# Side-chain replacements in a minibinder against VapC

A surface that mixes exposed hydrocarbon with charged and polar groups poses a problem of balance: a binder must cover the greasy parts closely without stranding the polar ones away from water. The site examined here, on the bacterial tRNA(fMet)-specific endonuclease VapC, was such a surface, built mostly from helices. The starting binder had 79 residues and three helices.

Target sequence: MDTNPFIRYLTNDVPEQAERVENLLKKAKKGEIKLITNELIIVEIVWVLESVYDMDKNQIYNLLQAMFNTRNLEISNKVILQEASEIYKEKNIDFVDAYTVSYMKAKGFKTLCSFDKKHMRRIDWIELVEP

Starting binder sequence: SRRERLRRRLRRQFFPFMAVVVLFAGYFGPPDDEGEGSLRGRVRRKAPDDSEESRFRAAVQVAEERADRAVDRVMRRLQ

Folding the sequences together gives this model.
Amino acid sequence: MDTNPFIRYLTNDVPEQAERVENLLKKAKKGEIKLITNELIIVEIVWVLESVYDMDKNQIYNLLQAMFNTRNLEISNKVILQEASEIYKEKNIDFVDAYTVSYMKAKGFKTLCSFDKKHMRRIDWIELVEP
Amino acid sequence: SRRERLRRRLRRQFFPFMAVVVLFAGYFGPPDDEGEGSLRGRVRRKAPDDSEESRFRAAVQVAEERADRAVDRVMRRLQ
């Protein structure tokens, strides 16, 4: 099982962990390293920030924009994620659903199978079916 | 106490994640993202000056505050 880098630091001295993270971010800002992530990690980050840390959508949206605008942060499906962040902010649906809708649009799919009819009806071009 | 031991374990899990988020927002956030709810704005307002050390220490404090609130929220739900 792959351990999330944040989890691997759980038992260590907190200041030391934060210092190591700062050094990595400085190297990335200087262009000395490239940080790579994917849409699954981004979705997990958003969920944790919203559910565990009670951050509001505007705070999360601004963090996402910072990630998208970081030159040395490579993100899989970035264009799809960027549109998802706009839908997430504007349509009051959760980020997973916003990503799903954005992905469907990018791939030309029009039919969504979802239990969340109330929120997904806000997307006027989607056909909803119950699973 | 058992409850206090759980609180410490939760904090050990929650704080490192918030530290990464707050530090990232400081290094890569838009320069003008300093509104009331902004992580970058909170760090800047808490730092005594613009030195890298002051911003780092402020970022750690902001992360601690957010993690402590999250721990409190979880502990209240576990009553």
């Amino acid at each position: 099982m792959d351990t999330n880098p944040f989890i691997r630091y759980l038992t260590n001295d907190v200041p030391e962990q934060a210092e190591r993270v700062e050094n990595l971010l400085k190297k990335a800002k200087k262009g000395e390293i490239k940080l790579i992530t994917n849409e699954l990690i981004i979705v997990e980050i958003v969920w944790v920030l919203e559910s565990v840390y009670d951050m509001d959508k505007n705070q999360i949206y601004n963090l996402l924009q910072a990630m998208f605008n970081t030159r040395n942060l490579e993100i899989s499906n970035k264009v799809i994620l960027q549109e998802a962040s706009e839908i997430y902010k504007e349509k009051n649906i959760d980020f997973v659903d916003a990503y799903t809708v954005s992905y469907m649009k990018a791939k030309g799919f029009k039919t969504l199978c979802s239990f969340d009819k109330k929120h997904m009806r806000r997307i006027d071009w989607i056909e909803l079916v119950e699973p | 106490s058992r409850r206090e031991r759980l609180r410490r374990r939760l904090r050990r899990q929650f704080f490192p994640f918030m530290a990464v988020v707050v530090l990232f927002a400081g290094y890569f956030g838009p320069p003008d993202d300093e509104g009331e709810g902004s992580l970058r704005g909170r760090v800047r307002r808490k730092a005594p000056d613009d030195s890298e050390e002051s911003r780092f220490r402020a970022a750690v404090q902001v992360a601690e505050e957010r993690a402590d609130r999250a721990v409190d929220r979880v502990m209240r739900r576990l009553q």

Every structure and every effect on binding described here was a computational judgment of a modelled interface, and none was measured. Each candidate was made from, and compared with, the working design, meaning the best one found up to that point. All replacements were in the binder.

## Candidate 1

F17->W and A19->W were made in the first helix. F17 had rested against target I45, V48, L49 and Y53, while A19 had no consistent partner. The candidate came out behind in the prediction and was dropped. No reliable binding mode emerged. An indole may have been too large for the hydrophobic patch around F17, although the second tryptophan could also have been responsible.

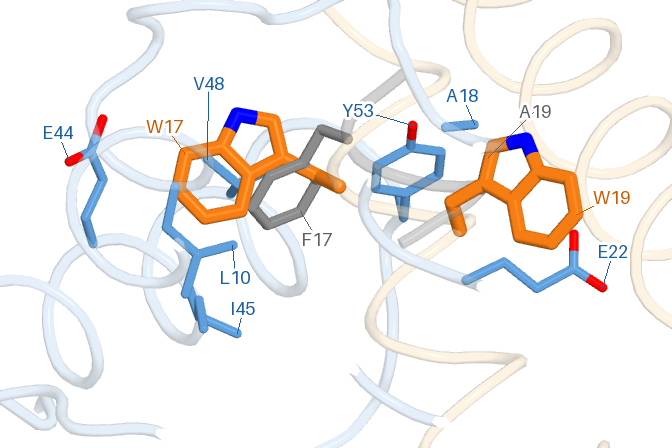
F17->W and A19->W near target I45, V48 and Y53, with old side chains gray, new ones orange and target residues blue. Here and below, any dashes link polar atoms that lie close in one sampled model; the description keeps to bonds found in a majority of the models.

## Candidate 2

This candidate combined M18->E, D33->S, G37->A and F56->Y. M18 had touched target Y53, and F56, in the third helix, had covered target A18, E19 and E22. In the loop, D33 had grazed target N62, and G37 had made a backbone hydrogen bond to target Q59. The calculation strongly disfavored the set, which was discarded. The complex could not be modelled with confidence; a charge at a packing position or a less flexible loop might have contributed.

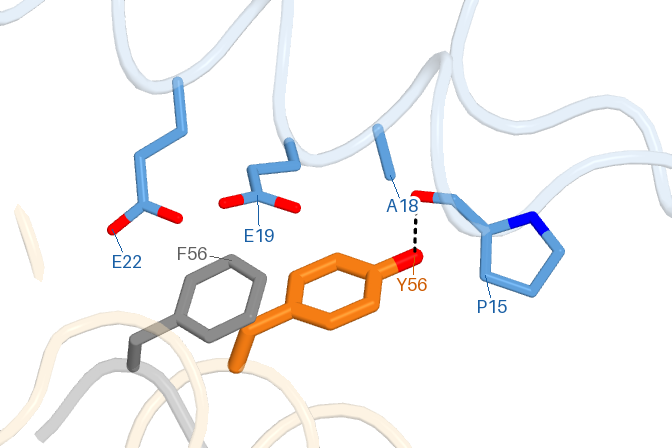
F56->Y beside target P15, A18, E19 and E22.

## Candidate 3

The replacements were F15->W, Y27->Q, G29->R and R66->S. F15 had contacted target V14. Y27 had lain along target E22, L25 and K26, hydrogen bonding to E22 and, through the backbone, to K29. G29 and R66 had only brushed the target. The result was expected to be a weaker binder and was not kept. Its placement was uncertain. Losing the tyrosine ring, which offered both a packing face and a polar tip, was one plausible cause.

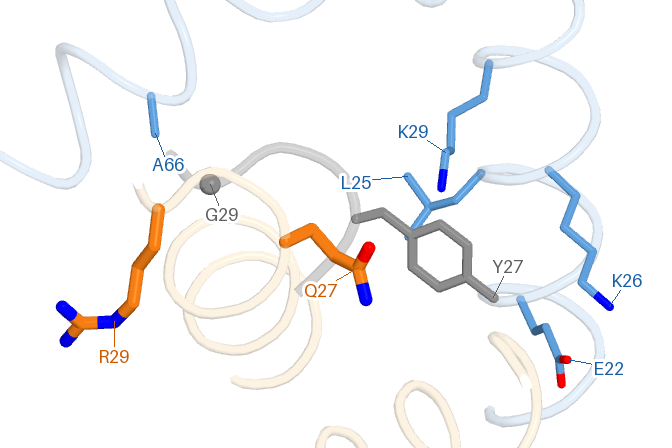
Y27->Q and G29->R with target E22, L25, K26, K29 and A66.

## Candidate 4

F24->W was tested alone, at a first-helix position that had contacted target L63, A66, M67 and L73. It came out far ahead in the prediction and became the working design.

W24 kept target A66 and L73, exchanged L63 and M67 for L25, L35 and T70, and hydrogen bonded to T70. The indole probably suited this pocket because it offered a broad nonpolar face together with an NH donor, which phenylalanine lacks. Nearby, binder F28, P30 and D33 gained contacts with target A66, Q65 and N62, respectively, although Y27 lost its bond to target K29 and F28 left target A28.

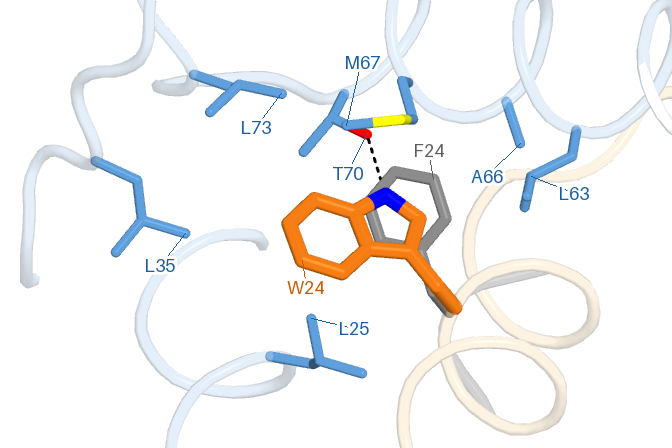
F24->W among target L25, L35, L63, A66, M67, T70 and L73.

## Candidate 5

R8->K, F17->L, L39->R and F56->L were introduced together. R8 had no regular partner, F17 and F56 occupied the patches described above, and L39, in the second helix, had leaned on target M55. A much weaker binder was predicted, so the working design stood. No dependable arrangement was found. Removing two aromatic rings and placing a charge beside a methionine may together have cost too much nonpolar packing.

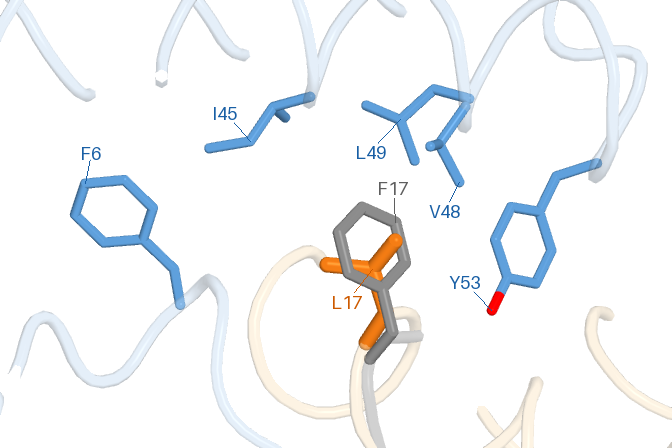
F17->L with target F6, I45, V48, L49 and Y53.

## Candidate 6

P16->R was paired with D68->N. P16, in the first helix, had barely reached target Q17, and D68, in the third, had no lasting contact. The calculation disfavored the pair, and it was set aside. R16 lay against target Q17, while N68 remained uninvolved. These contacts did not explain the decline.

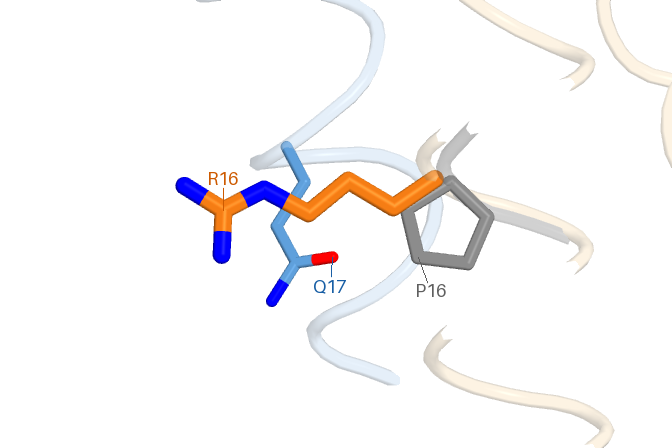
P16->R next to target Q17.

## Candidate 7

F28->W and A70->W enlarged two interface residues. F28 had sat against target L25, K29, A66 and T70, and A70, in the third helix, against target V52 and Y53. This candidate fell far behind in the prediction and was abandoned. It had no convincing docked structure. Either site may have lacked room for an indole, with alanine to tryptophan the more drastic step.

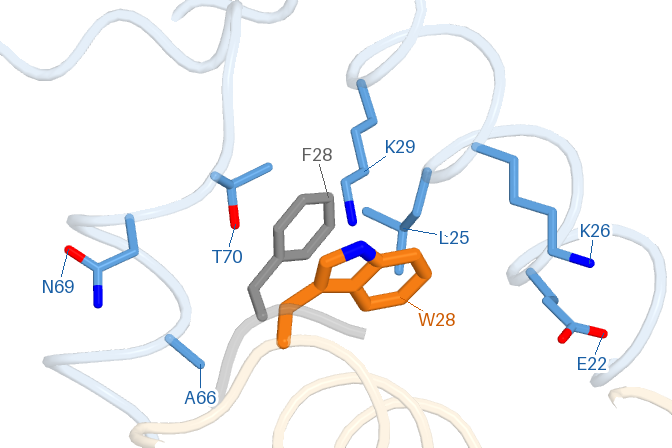
F28->W near target L25, K29, A66 and T70.

## Candidate 8

The changes were M18->S, F28->V, G29->A and L39->F. M18 had met target Y53, F28 the patch around target L25 and T70, and L39 target M55, while G29 had skimmed target A66. The combination was heavily disfavored by the calculation and went no further. Its position on the target was unresolved. The shorter side chains at 18 and 28 might have left gaps, but neither was tested separately.

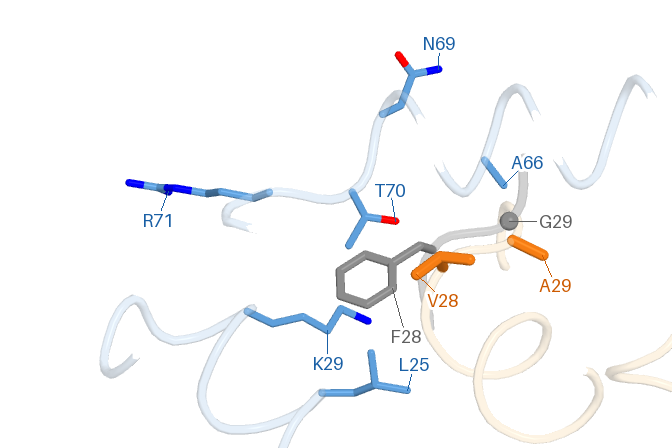
F28->V and G29->A with target L25, K29, A66 and T70.

## Candidate 9

F14->L and P16->F were made in the first helix. F14 had contacted target V52 and Y53, with a backbone hydrogen bond to Y53, and P16 had lightly touched target Q17. The candidate was expected to be a stronger binder, and both replacements were carried forward.

L14 preserved the old interactions, so these evidently did not need a ring. F16 packed against target Q17 and V21, while binder L23 lost contact with V21. The added hydrophobic cover, and perhaps the removal of a proline from a helix, could have helped, though the credit belonged to the pair.

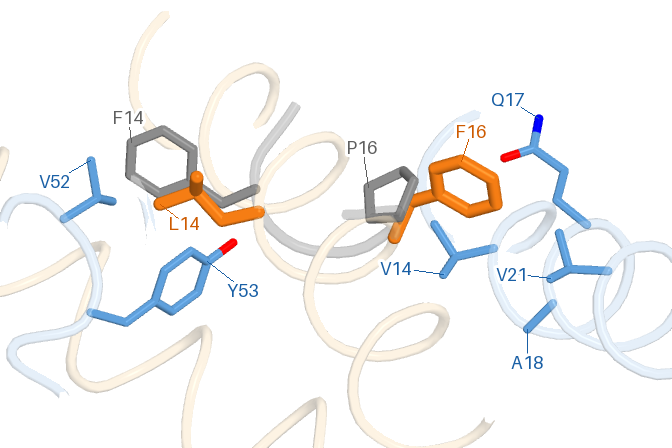
F14->L and P16->F with target V14, Q17, A18, V21, V52 and Y53.

## Candidate 10

This candidate carried V21->I, W24->F, G37->D and A70->M. Binder V21 had touched target L49 and L63, W24 had filled the pocket by target T70, G37 had bonded to target Q59, and A70 had faced target V52 and Y53. It came out far behind in the prediction and was rejected. No trustworthy complex was obtained. Reversing the tryptophan replacement probably hurt, but earlier designs had docked with F24, so the other changes likely mattered too.

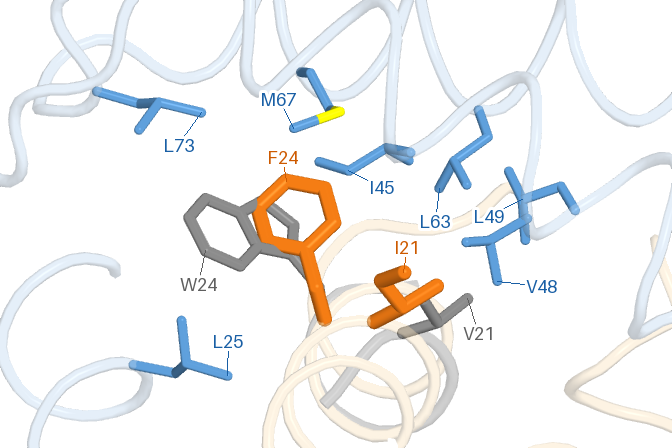
W24->F and V21->I among target L25, L49, L63, M67 and L73.

## Candidate 11

L14->F was combined with F16->T. L14 had engaged target V52 and Y53, and F16 target Q17 and V21. Weaker binding was predicted, and the working design was retained. F14 made the same contacts as leucine. T16 hydrogen bonded to target Q17 but did not reach V21, which binder L23 touched again. A polar bond seemed a poor exchange for the ring's packing, although an effect of position 14 could not be excluded.

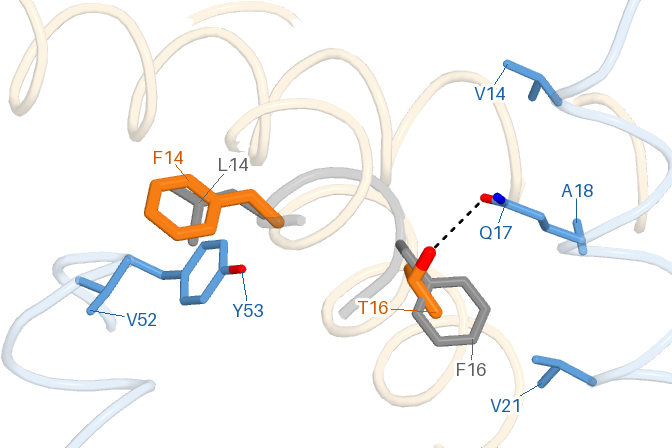
L14->F and F16->T with target Q17, V21, V52 and Y53.

## Candidate 12

The replacements were A25->R, in the first helix, and D33->I, in the loop. A25 had grazed target L63 and A66, and D33 had both packed against and hydrogen bonded to target N62. The calculation disfavored this candidate, which was not adopted. R25 reached target N62 and L63, and binder F15 picked up target P15, but I33 made no steady contact and W24 stopped packing against target T70. The lost loop bond and a disturbed tryptophan pocket may have outweighed the gains.

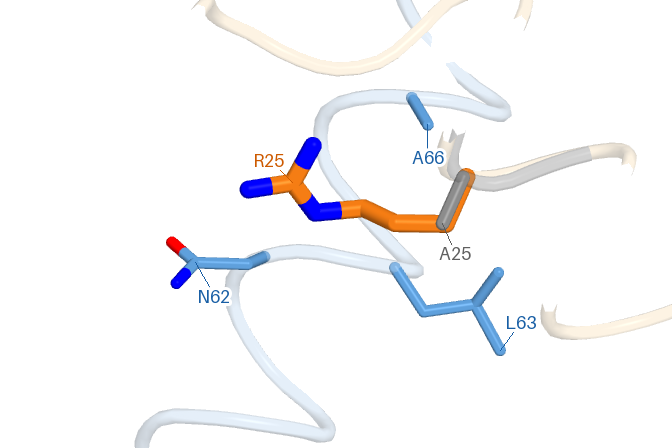
A25->R beside target N62, L63 and A66.

## Candidate 13

R12->S, F28->L, A70->V and R73->M were made together. R12 had skirted target L10 and V14, while F28 and A70 held their usual patches. R73, in the third helix, had touched target D54 and hydrogen bonded to the backbone of target S51. A far weaker binder was expected, and the set was discarded. The model gave no credible placement. Shrinking F28, crowding position 70 and removing the arginine's donors were all possible causes.

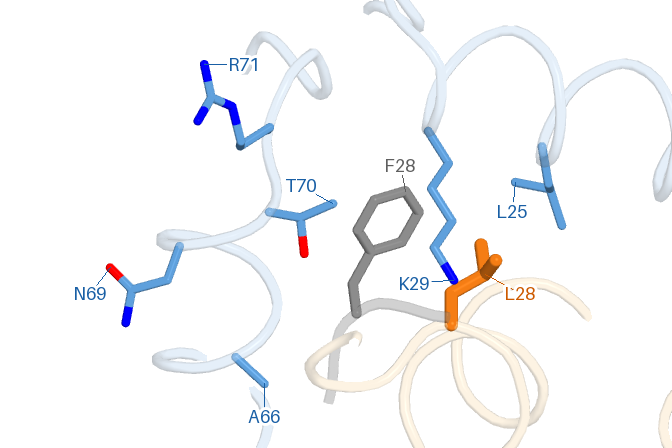
F28->L near target L25, K29, A66 and T70.

## Candidate 14

F56->Y and A70->L altered the third helix, where F56 had covered target A18, E19 and E22, and A70 target V52 and Y53. The pair finished far behind in the prediction and was dropped.

Y56 hydrogen bonded to the backbone of target P15 and E19 but left A18, and L70 kept only target Y53. Binder R12, F15 and F16 gained contacts around target V14 and P15, whereas L14, V21 and L39 lost target V52, L49 and M55, respectively. This pattern suggested a tilt away from the hydrophobic patch, perhaps because leucine acted as a wedge.

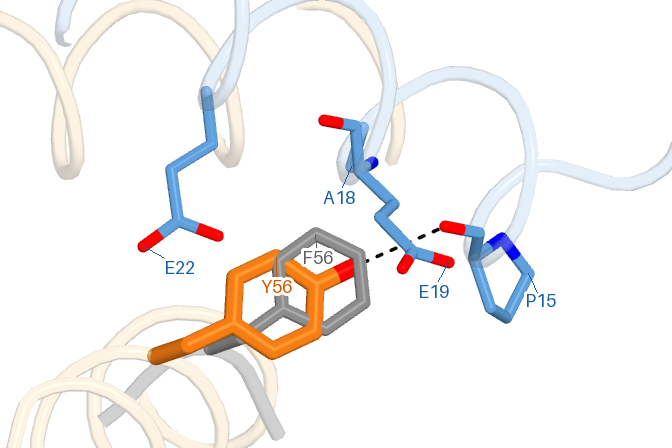
F56->Y with target P15, A18, E19 and E22.

## Candidate 15

L39->M was the only change, at the second-helix residue that had rested on target M55. It was strongly disfavored by the calculation and was not kept. M39 found no stable partner, and binder P30 and D33 lost target Q65 and N62, although R73 gained a salt bridge to target D54. The flexible methionine may have left target M55 uncovered and supported the neighboring loop less well.

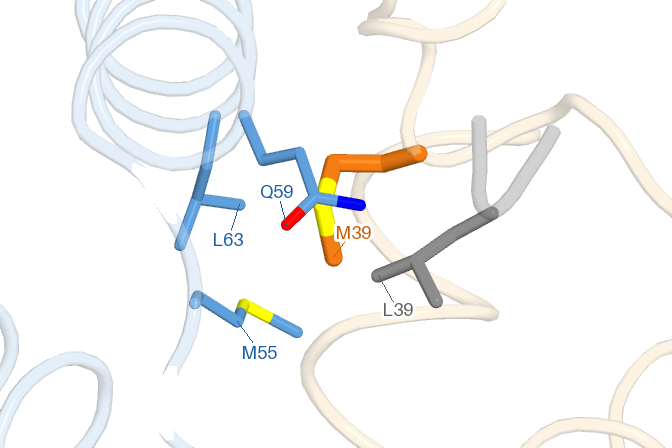
L39->M near target M55, Q59 and L63.

## Candidate 16

This candidate combined G26->L, L39->V, D49->G and R66->M. G26, in the first helix, and D49, in a loop, had no regular partners. L39 had contacted target M55, and R66, in the third helix, had brushed target Y53, M55 and Q59. The set came out ahead in the prediction and became the working design.

M66 now packed against target M55, while V39 only grazed target L63, and L26 and G49 made no steady contact. Binder R73 lost its bond to target S51, and E52 approached the like-charged target E22. M66 may have taken over the nonpolar role of L39, and leucine may have steadied the helix at 26, but no replacement was isolated.

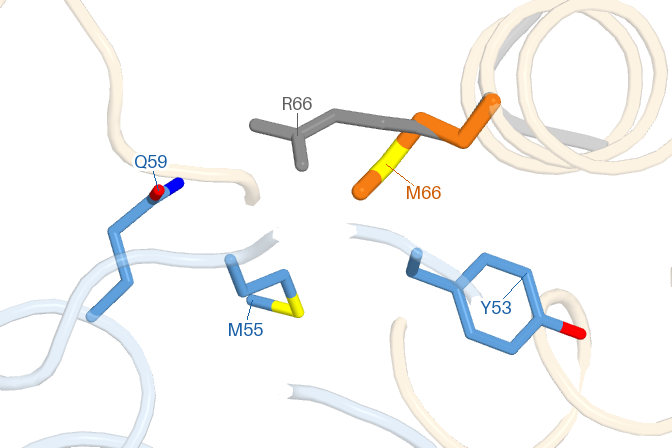
R66->M beside target Y53, M55 and Q59.

## Candidate 17

The replacements were R12->S, F16->M, L23->F and R73->M. In the working design, R12 had skimmed target L10 and V14, F16 had covered target V14, Q17 and V21, L23 had touched target A18 and E22, and R73 had formed a salt bridge with target D54. Much weaker binding was predicted, so none was carried forward.

S12 barely met target Q17, M16 kept only Q17, and M73 moved to target V52. F23 added target V21, and binder F15 and W24 also gained contacts. The extra packing apparently did not compensate for the other changes, including the lost salt bridge and the missing ring at 16.

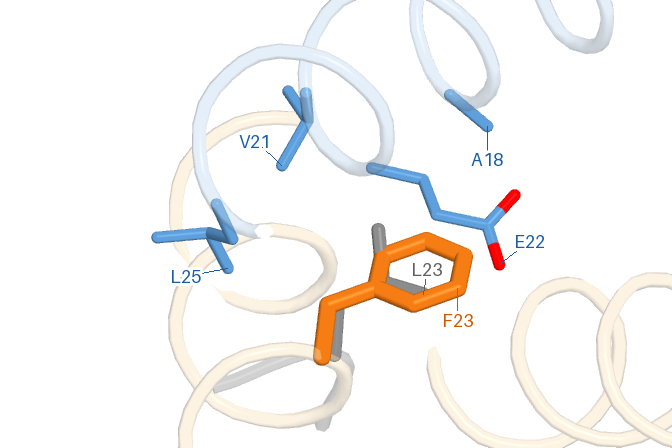
L23->F with target A18, V21, E22 and L25.

## The final design

Candidate 16 was the best overall. It carried F14->L, P16->F, F24->W, G26->L, L39->V, D49->G and R66->M, had a confidently modelled interface, and was expected to be a far stronger binder than the starting design.

Final binder sequence: SRRERLRRRLRRQLFFFMAVVVLWALYFGPPDDEGEGSVRGRVRRKAPGDSEESRFRAAVQVAEEMADRAVDRVMRRLQ

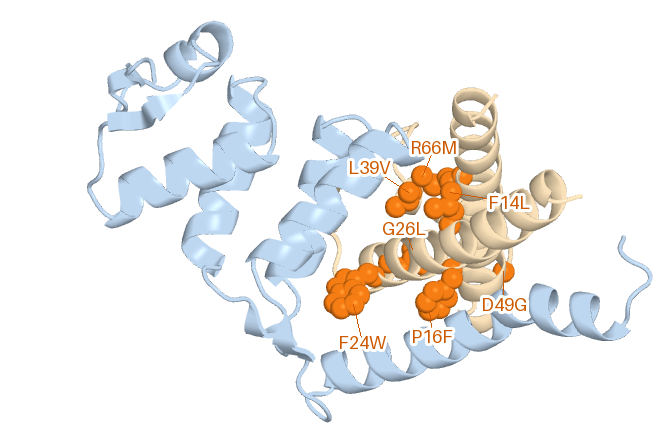
The final complex, with the target pale blue, the binder pale orange and side chains that differ from the start as orange spheres.

## What the predictions favored

The predictions favored a hydrophobic first helix laid across the site. The clearest preference was for tryptophan at binder position 24, packed among target L25, L35 and A66 and hydrogen bonded to T70. Around it, the favored design had phenylalanine at 16 over target V14, Q17 and V21, at 17 against target V48, L49 and Y53, and at 28 against target L25 and K29. Leucine sufficed at 14, Y27 paired ring packing with a bond to target E22, and F56 covered target A18.

Target M55 appeared to need a nonpolar partner, supplied from binder position 39 or 66. The rim retained polar links from binder D33 to target N62, from the G37 backbone to target Q59, and from R73 to target D54.

The calculations argued against methionine at 39 as a lone change. They also disfavored every candidate that enlarged A70, replaced F17, F28 or F56, or removed the rim's polar links, although those changes always came with others, which made each warning tentative. New contacts were not worth pursuing when they came at the cost of established hydrophobic packing.